The target was TsaE from the Parcubacteria group, a protein of tRNA threonylcarbamoyladenosine biosynthesis. The site covered a helix near its N-terminus, the neighbouring loops and a strand near its C-terminus.

Target sequence: MPESITNNAGETKKLAAKISLTLKGGEVIGLIGDLGSGKTVFTQGLAAALGVTEIVNSPTFVLMKEYTINDPRSTIHGFIHVDAYRLNSADELDNIGLKEYLNGPDTVVVIEWADKVKDWLPAKTIIIEFNPGRGENQRRVNFQKII

Starting minibinder, 87 residues: DDDDDDDEAERAERIRERLLKIQQLMDQAPEVAGNDDEGIEEFLRENRHVIRGEDDDDDDDDDLDDFFKFLDVDFLIEIYKFIYLDR

Co-folded model of the target and the binder:
């Protein structure tokens, strides 16, 4: 399983842009890491690379935010950003209708704090874990897949 | 128009166009290469000049091309295998 090292927010956004190059639509990405570990920075970099033009911030209070990618050159047209931080149970994801987006073949779903909803995540979910590295700004970024 | 703002917008659009070109290439990989590791690797390596922008018409954009010039094709192959080929 590949590990990546990022030394600042810019490198984390560049890592997200590299991942975006391999996405085709239909992927679910779960982000795991402490507050300030880079989850939102990664999400911002990924959204921008996929063509989201709006400012992307964690939807902590509303749980989920949908962005449309209007570029006709893109094969991915939907970007869904979920923040599970405030959830008491994974069942709340069913209540907001997230399952309807999981079947969207031209949609990418990113779930921050995915460890809080791990039992709910579909098979083949890409898990990206952000751990501290050396110094304040370095992160060790690990990749796993839900089987 | 103010040159600095227009230059940043032109850079952003060129970056966007390059990302889209590479994304489209990566989308084509399974249709061309089939479903095996060696086919995917060969396809992406044969197209590394597209991925890195080495054959593009624009040799004057060293600042723009740093990300694409040093884009690690081996990393892209590794991630593609991880996501789609169950590695």

Binder helix 1 lay against target L21 and the region around target A49 and R73. Binder helix 4 met target K14, A17 and K18, while helix 5 ran from target L15 and I19 to the strand at F143–K145. All structures and shifts in binding came from computational modelling, not measurement. The baseline was the best design so far, initially the starting one.

## Candidate 1

With E78→I and F82→E, computed binding went down sharply. Binder E78 had rested on target P2, and F82 on target F143, Q144 and K145. The variant could not be placed reliably. A carboxylate probably suited the ring's site poorly, though neither change was tested alone.

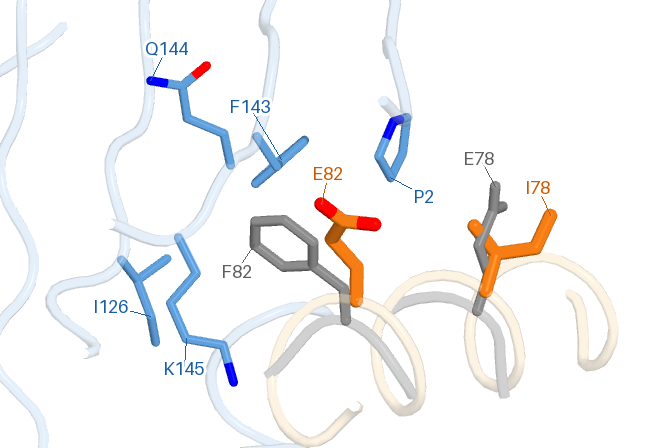
F82→E and E78→I near target P2 and F143–K145, with old side chains in gray, new ones in orange and target residues in blue. Here and below, any dashes link polar atoms that lie close in one sampled model; some don't hold up in repeat predictions, and the text doesn't count them.

## Candidate 2

E17→A and I83→H sent computed binding far down. Binder E17 had only grazed target R73, whereas I83 had packed against target I126 and hydrogen-bonded through its backbone to target K145. No dependable pose emerged, but a polar ring facing isoleucine seemed the likelier problem.

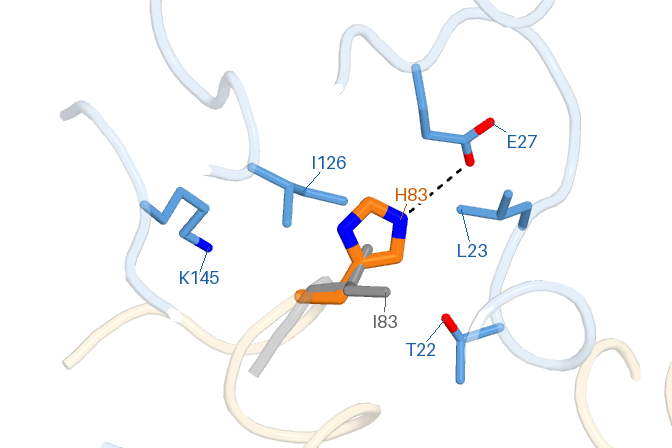
I83→H with target T22, L23, E27, I126 and K145.

## Candidate 3

This candidate combined R16→N, D27→W and F82→Q, and computed binding fell steeply. Binder R16 had formed a salt bridge with target D71 and hydrogen bonds to the backbone of target A49 and L50, and binder D27 had bonded to target T75. The new contacts were uncertain. Losing arginine's reach, adding tryptophan's bulk or removing the ring beside target F143 could each have contributed.

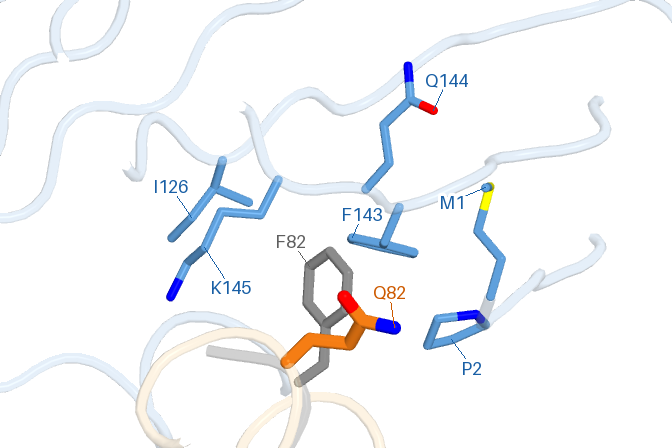
F82→Q among target M1, P2, I126 and F143–K145.

## Candidate 4

Computed binding went down with Q23→M, D27→F and F82→Y. Binder M23 lost glutamine's hydrogen bond to the target A49 backbone, and F27 traded a bond to target T75 for packing on target T22, L23 and K24. Binder Y82 kept its backbone bond to target K145 but packed on target P2 and Q144, leaving F143. Binder Y80 also let go of target K24. The new packing apparently did not repay these losses.

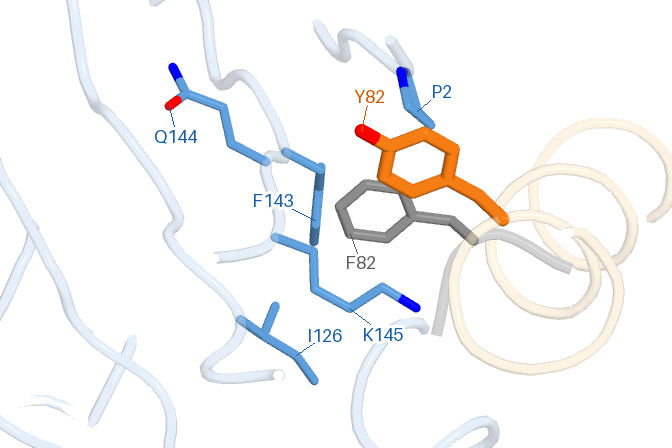
F82→Y beside target P2, I126 and F143–K145.

## Candidate 5

F67→V, F75→L and Y80→F produced a large drop in computed binding, and the model settled on no clear pose. Binder F67 had covered target K14, A17 and K18, and F75 had covered target L15, K18 and I19. Smaller side chains may have spanned this helical face less well. Phenylalanine at binder position 80 also lacked the hydroxyl for tyrosine's hydrogen bond to target K24.

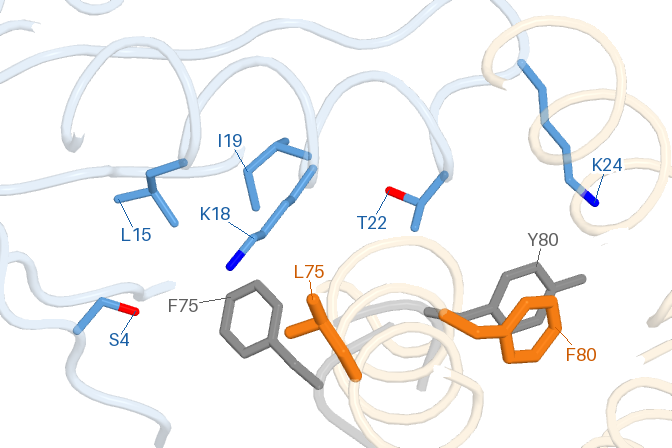
F75→L and Y80→F, overlaid on the baseline pose, with target L15, K18, I19, T22 and K24.

## Candidate 6

After E13→A, L71→Y and I83→L, computed binding went down. Binder Y71 still lay on target K18 and L21, and L83 retained the contacts with target I126 and K145. Alanine, however, removed binder E13's salt bridge to target R73, while binder Q23 and Q24 lost their bonds to the target backbone. A looser helix 1 was one plausible explanation.

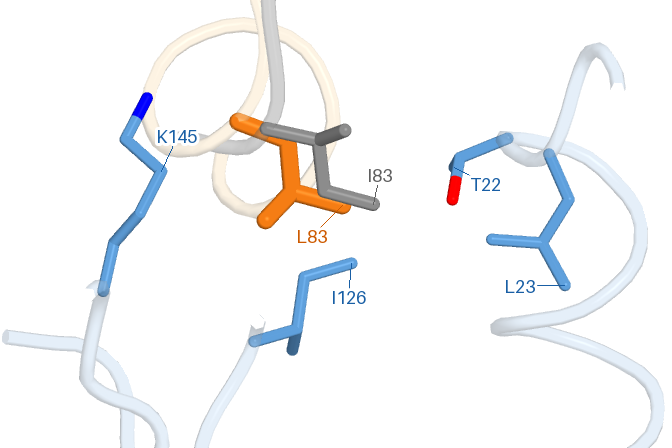
I83→L next to target T22, L23, I126 and K145.

## Candidate 7

The pair L76→D and Y80→H lowered computed binding greatly. Binder L76 had sat against target K18 and L21, and Y80 had packed on and bonded to target K24. With no trustworthy pose to inspect, the cost of burying a charge against target L21 remained only a likely cause.

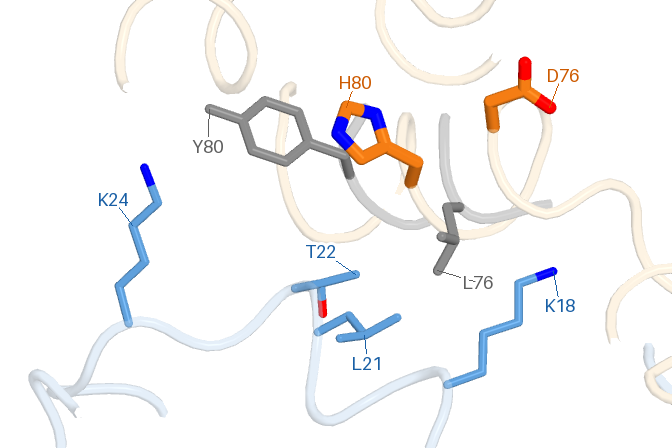
L76→D and Y80→H with target K18, L21, T22 and K24.

## Candidate 8

L19→A, Q23→E and D27→R left computed binding about level, so the baseline stayed. Binder A19 no longer packed on target A49, and E23 lost the hydrogen bond to that residue's backbone while staying on target L21. Binder R27 kept a bond to target T75, added one to the target K24 backbone and packed against these residues. Gains and losses may have cancelled.

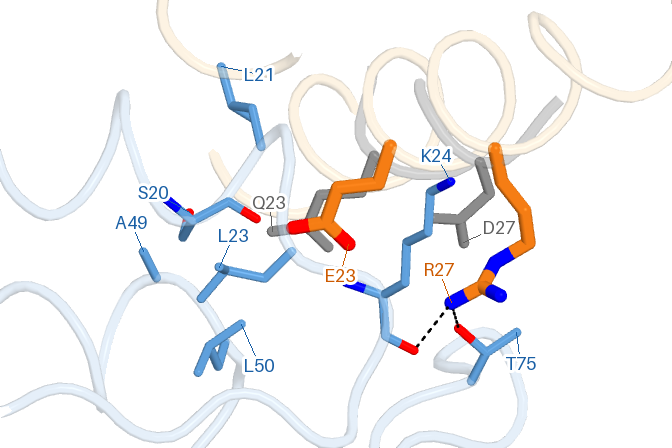
Q23→E and D27→R near target L21, K24, A49 and T75.

## Candidate 9

With E41→D, E42→R and I79→M, computed binding went up, and this candidate became the baseline. Binder positions 41 and 42 had no lasting target contact before or after. M79 kept isoleucine's packing on target I19 and T22 and also reached target M1 and F143, while binder E78 gained contact with target M1.

The longer, flexible methionine probably filled the nonpolar space between the target's helix and strand more fully. The gain came despite lost contacts at binder Q23, Q24 and M26, and an effect of the altered charge could not be excluded.

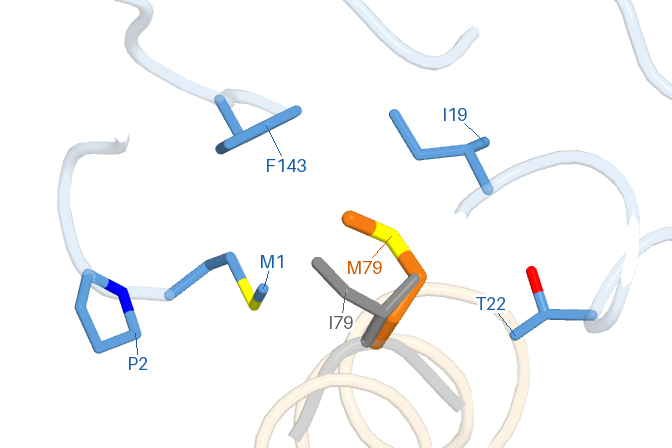
I79→M among target M1, P2, I19, T22 and F143.

## Candidate 10

D27→L and E46→V raised computed binding, and both were carried forward into the baseline. Binder D27 had by now only brushed target L23, K24 and T75, whereas L27 packed on target K24 and T75. Lysine's carbon chain and threonine's methyl group offer nonpolar surface, which may have suited leucine. Binder position 46 made no stable target contact in either form, although its contribution was not separated.

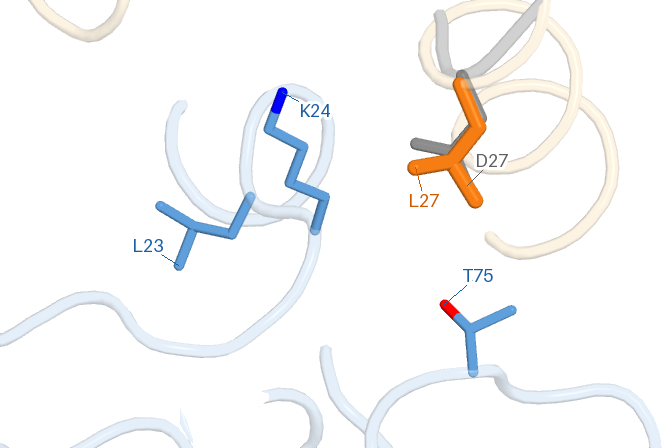
D27→L beside target L23, K24 and T75.

## Candidate 11

Computed binding went down a long way with A29→R, D62→H and L85→G. None of these binder positions held a steady target contact, before or after. Elsewhere, binder M26 left target T22 and F67 left target K18, while binder F70 gained a backbone bond to that lysine. The contacts did not explain so large a fall, though glycine may have destabilised the end of helix 5.

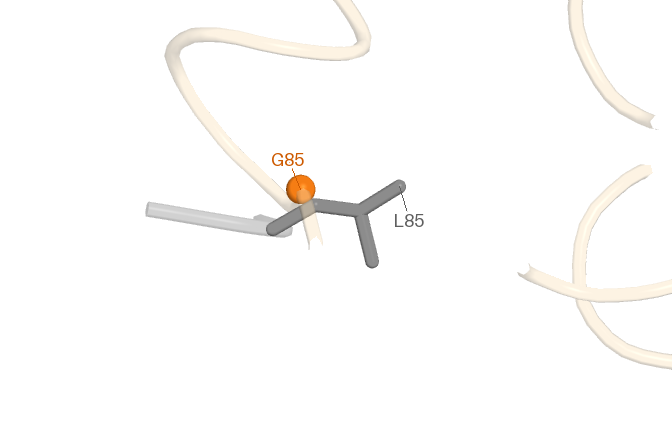
L85→G, with no target residue near enough to draw.

## Candidate 12

D36→V, D58→A and R87→N brought computed binding down. These binder loop positions had lacked stable target contacts, and afterwards V36 merely skimmed target L21, as N87 did target K124 and K145. The pose shifted, however. Binder R42 bonded to the backbone of target S20 and L23, and R45 paired with target D71, but binder E13 lost its salt bridge and R16 its bonds to target A49 and L50. The exchange appeared unfavourable.

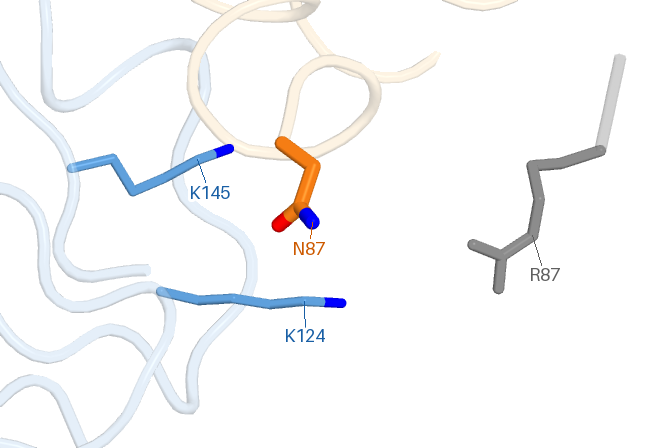
R87→N near target K124 and K145, with the old binder superimposed on the new pose.

## Candidate 13

The changes were Q24→H, F67→D and L76→W, and computed binding dropped heavily. Binder H24 lost the bond to the target R73 backbone, and D67 touched target K14 without covering A17 and K18. Binder W76 stayed on target L21, bonded to its backbone and reached target T22, but binder R16 lost its bonds to target A49 and L50. Despite the nearby lysines, a short acid seemed a poor substitute for F67's broad ring.

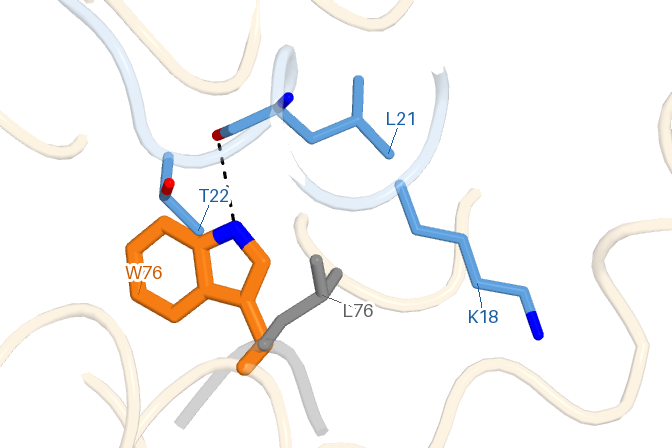
L76→W with target K18, L21 and T22.

## Candidate 14

I22→V came with the reversion M79→I, and computed binding went far down. Binder V22 packed on target L21 as isoleucine had. I79 touched target P2, I19, T22 and F143 but not M1, which also lost contact with binder F75 and E78. Together with candidate 9, this suggested that methionine helped engage the target's N-terminus, though neither candidate isolated it.

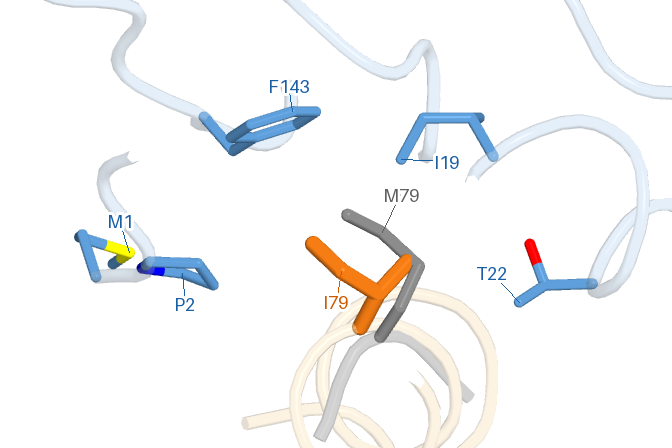
M79→I among target M1, P2, I19, T22 and F143.

## Candidate 15

D60→K and L85→G cut computed binding severely. Binder position 60 stayed clear of the interface, and G85 came only faintly into contact with target K145. Binder E17 lost a salt bridge to target R73 that the baseline had formed. Direct contacts explained little, but L85→G was shared with candidate 11, which strengthened the suspicion that glycine's flexibility unsettled helix 5.

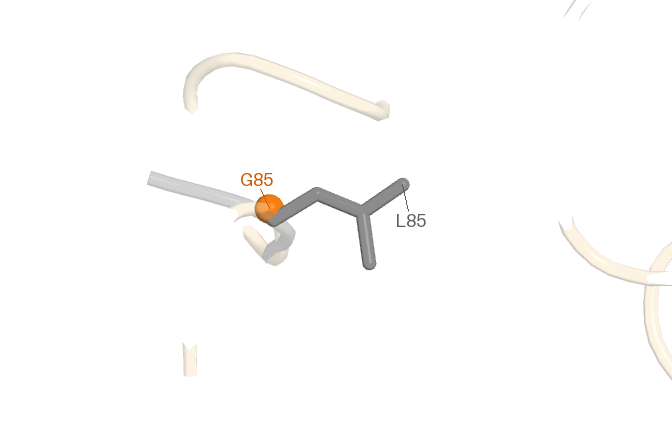
L85→G, with no target residue within drawing range.

## Candidate 16

Under E17→K, L20→A and F82→H, computed binding plunged. Binder K17 replaced the salt bridge to target R73 with a glancing contact between like charges, and A20 kept target R73 but lost S74. H82 retained the backbone bond to target K145 and packing on target M1 and Q144, but no longer packed on F143 or K145. Poorer charge pairing and thinner nonpolar packing probably both mattered.

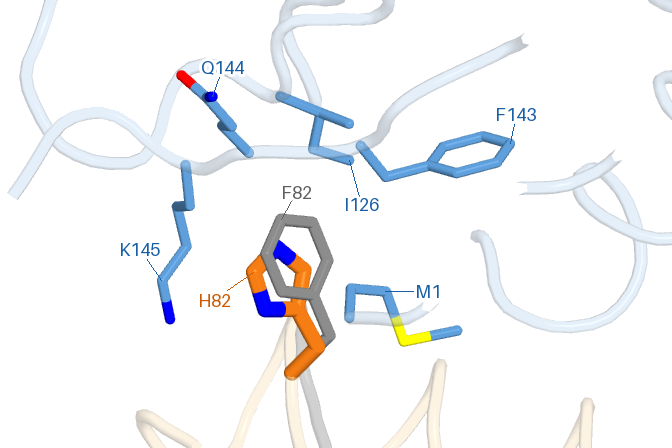
F82→H near target M1, I126 and F143–K145.

## Candidate 17

Computed binding declined with R16→L, D65→F and Y84→H. Binder L16 rested on target G51 but could not reproduce arginine's salt bridge to target D71 or its bonds to the target backbone. H84 kept the bond to target T22 and packing on K24, yet lost the bonds to target K24 and E27, perhaps because histidine is shorter than tyrosine. Binder position 65 remained without a stable contact.

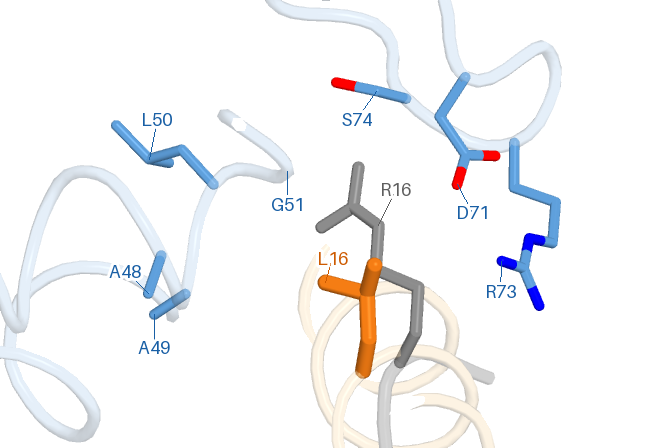
R16→L with target A49, L50, G51, D71 and R73.

## Candidate 18

M26→T, M79→V and I83→Y took computed binding down by a wide margin. Binder M26 had packed on target T22, M79 on target M1, I19, T22 and F143, and I83 on target I126. The variant's placement was too uncertain to give contacts. Threonine and valine, both short and β-branched, may have left gaps or weakened their helices, while tyrosine may have crowded target I126.

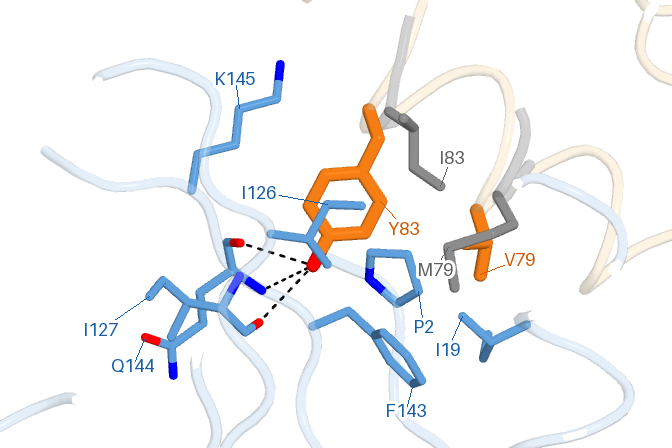
I83→Y and M79→V near target I19, I126, F143 and K145.

## Final design

The best design was candidate 10, carrying D27→L, E41→D, E42→R, E46→V and I79→M. Its computed binding was far above that of the start, and its interface was predicted with moderate confidence.

Final sequence: DDDDDDDEAERAERIRERLLKIQQLMLQAPEVAGNDDEGIDRFLRVNRHVIRGEDDDDDDDDDLDDFFKFLDVDFLIEMYKFIYLDR

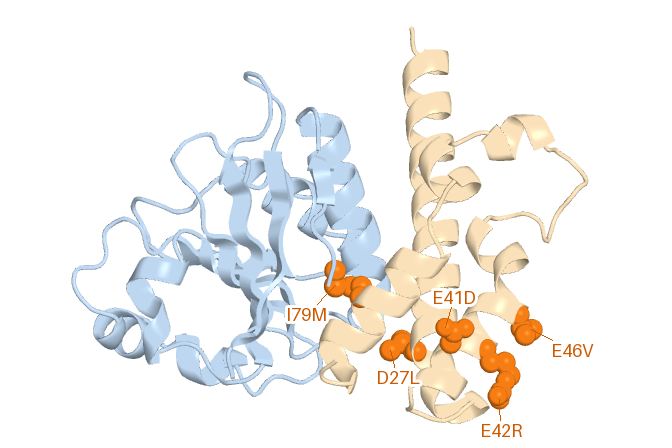
The whole final complex, with the target in pale blue, the binder in pale orange and side chains that differ from the start as orange spheres.

Because changes always came in groups, the preferences at single positions were inferences. On binder helix 5, the predictions favoured methionine at 79, reaching target M1, I19, T22 and F143, along with phenylalanine at 82 against target F143–K145 and isoleucine at 83 against target I126. Tyrosine at binder position 84 supplied hydrogen bonds to target T22, K24 and E27. Large nonpolar side chains, binder F67, L71, F75 and L76, covered the target helix around K18 and L21.

On binder helix 1, the predictions favoured mixed chemistry: arginine at 16 for target D71 and the A49–L50 backbone, glutamates at 13 and 17 for target R73, leucine at 20 against target R73 and S74, and leucine at 27 against target K24 and T75.

They disfavoured designs that put acids or other polar side chains at binder positions 67, 76, 82 or 83, shortened M79, removed helix 1's salt bridges, or placed glycine at 85, even though that position made no steady contact with the target.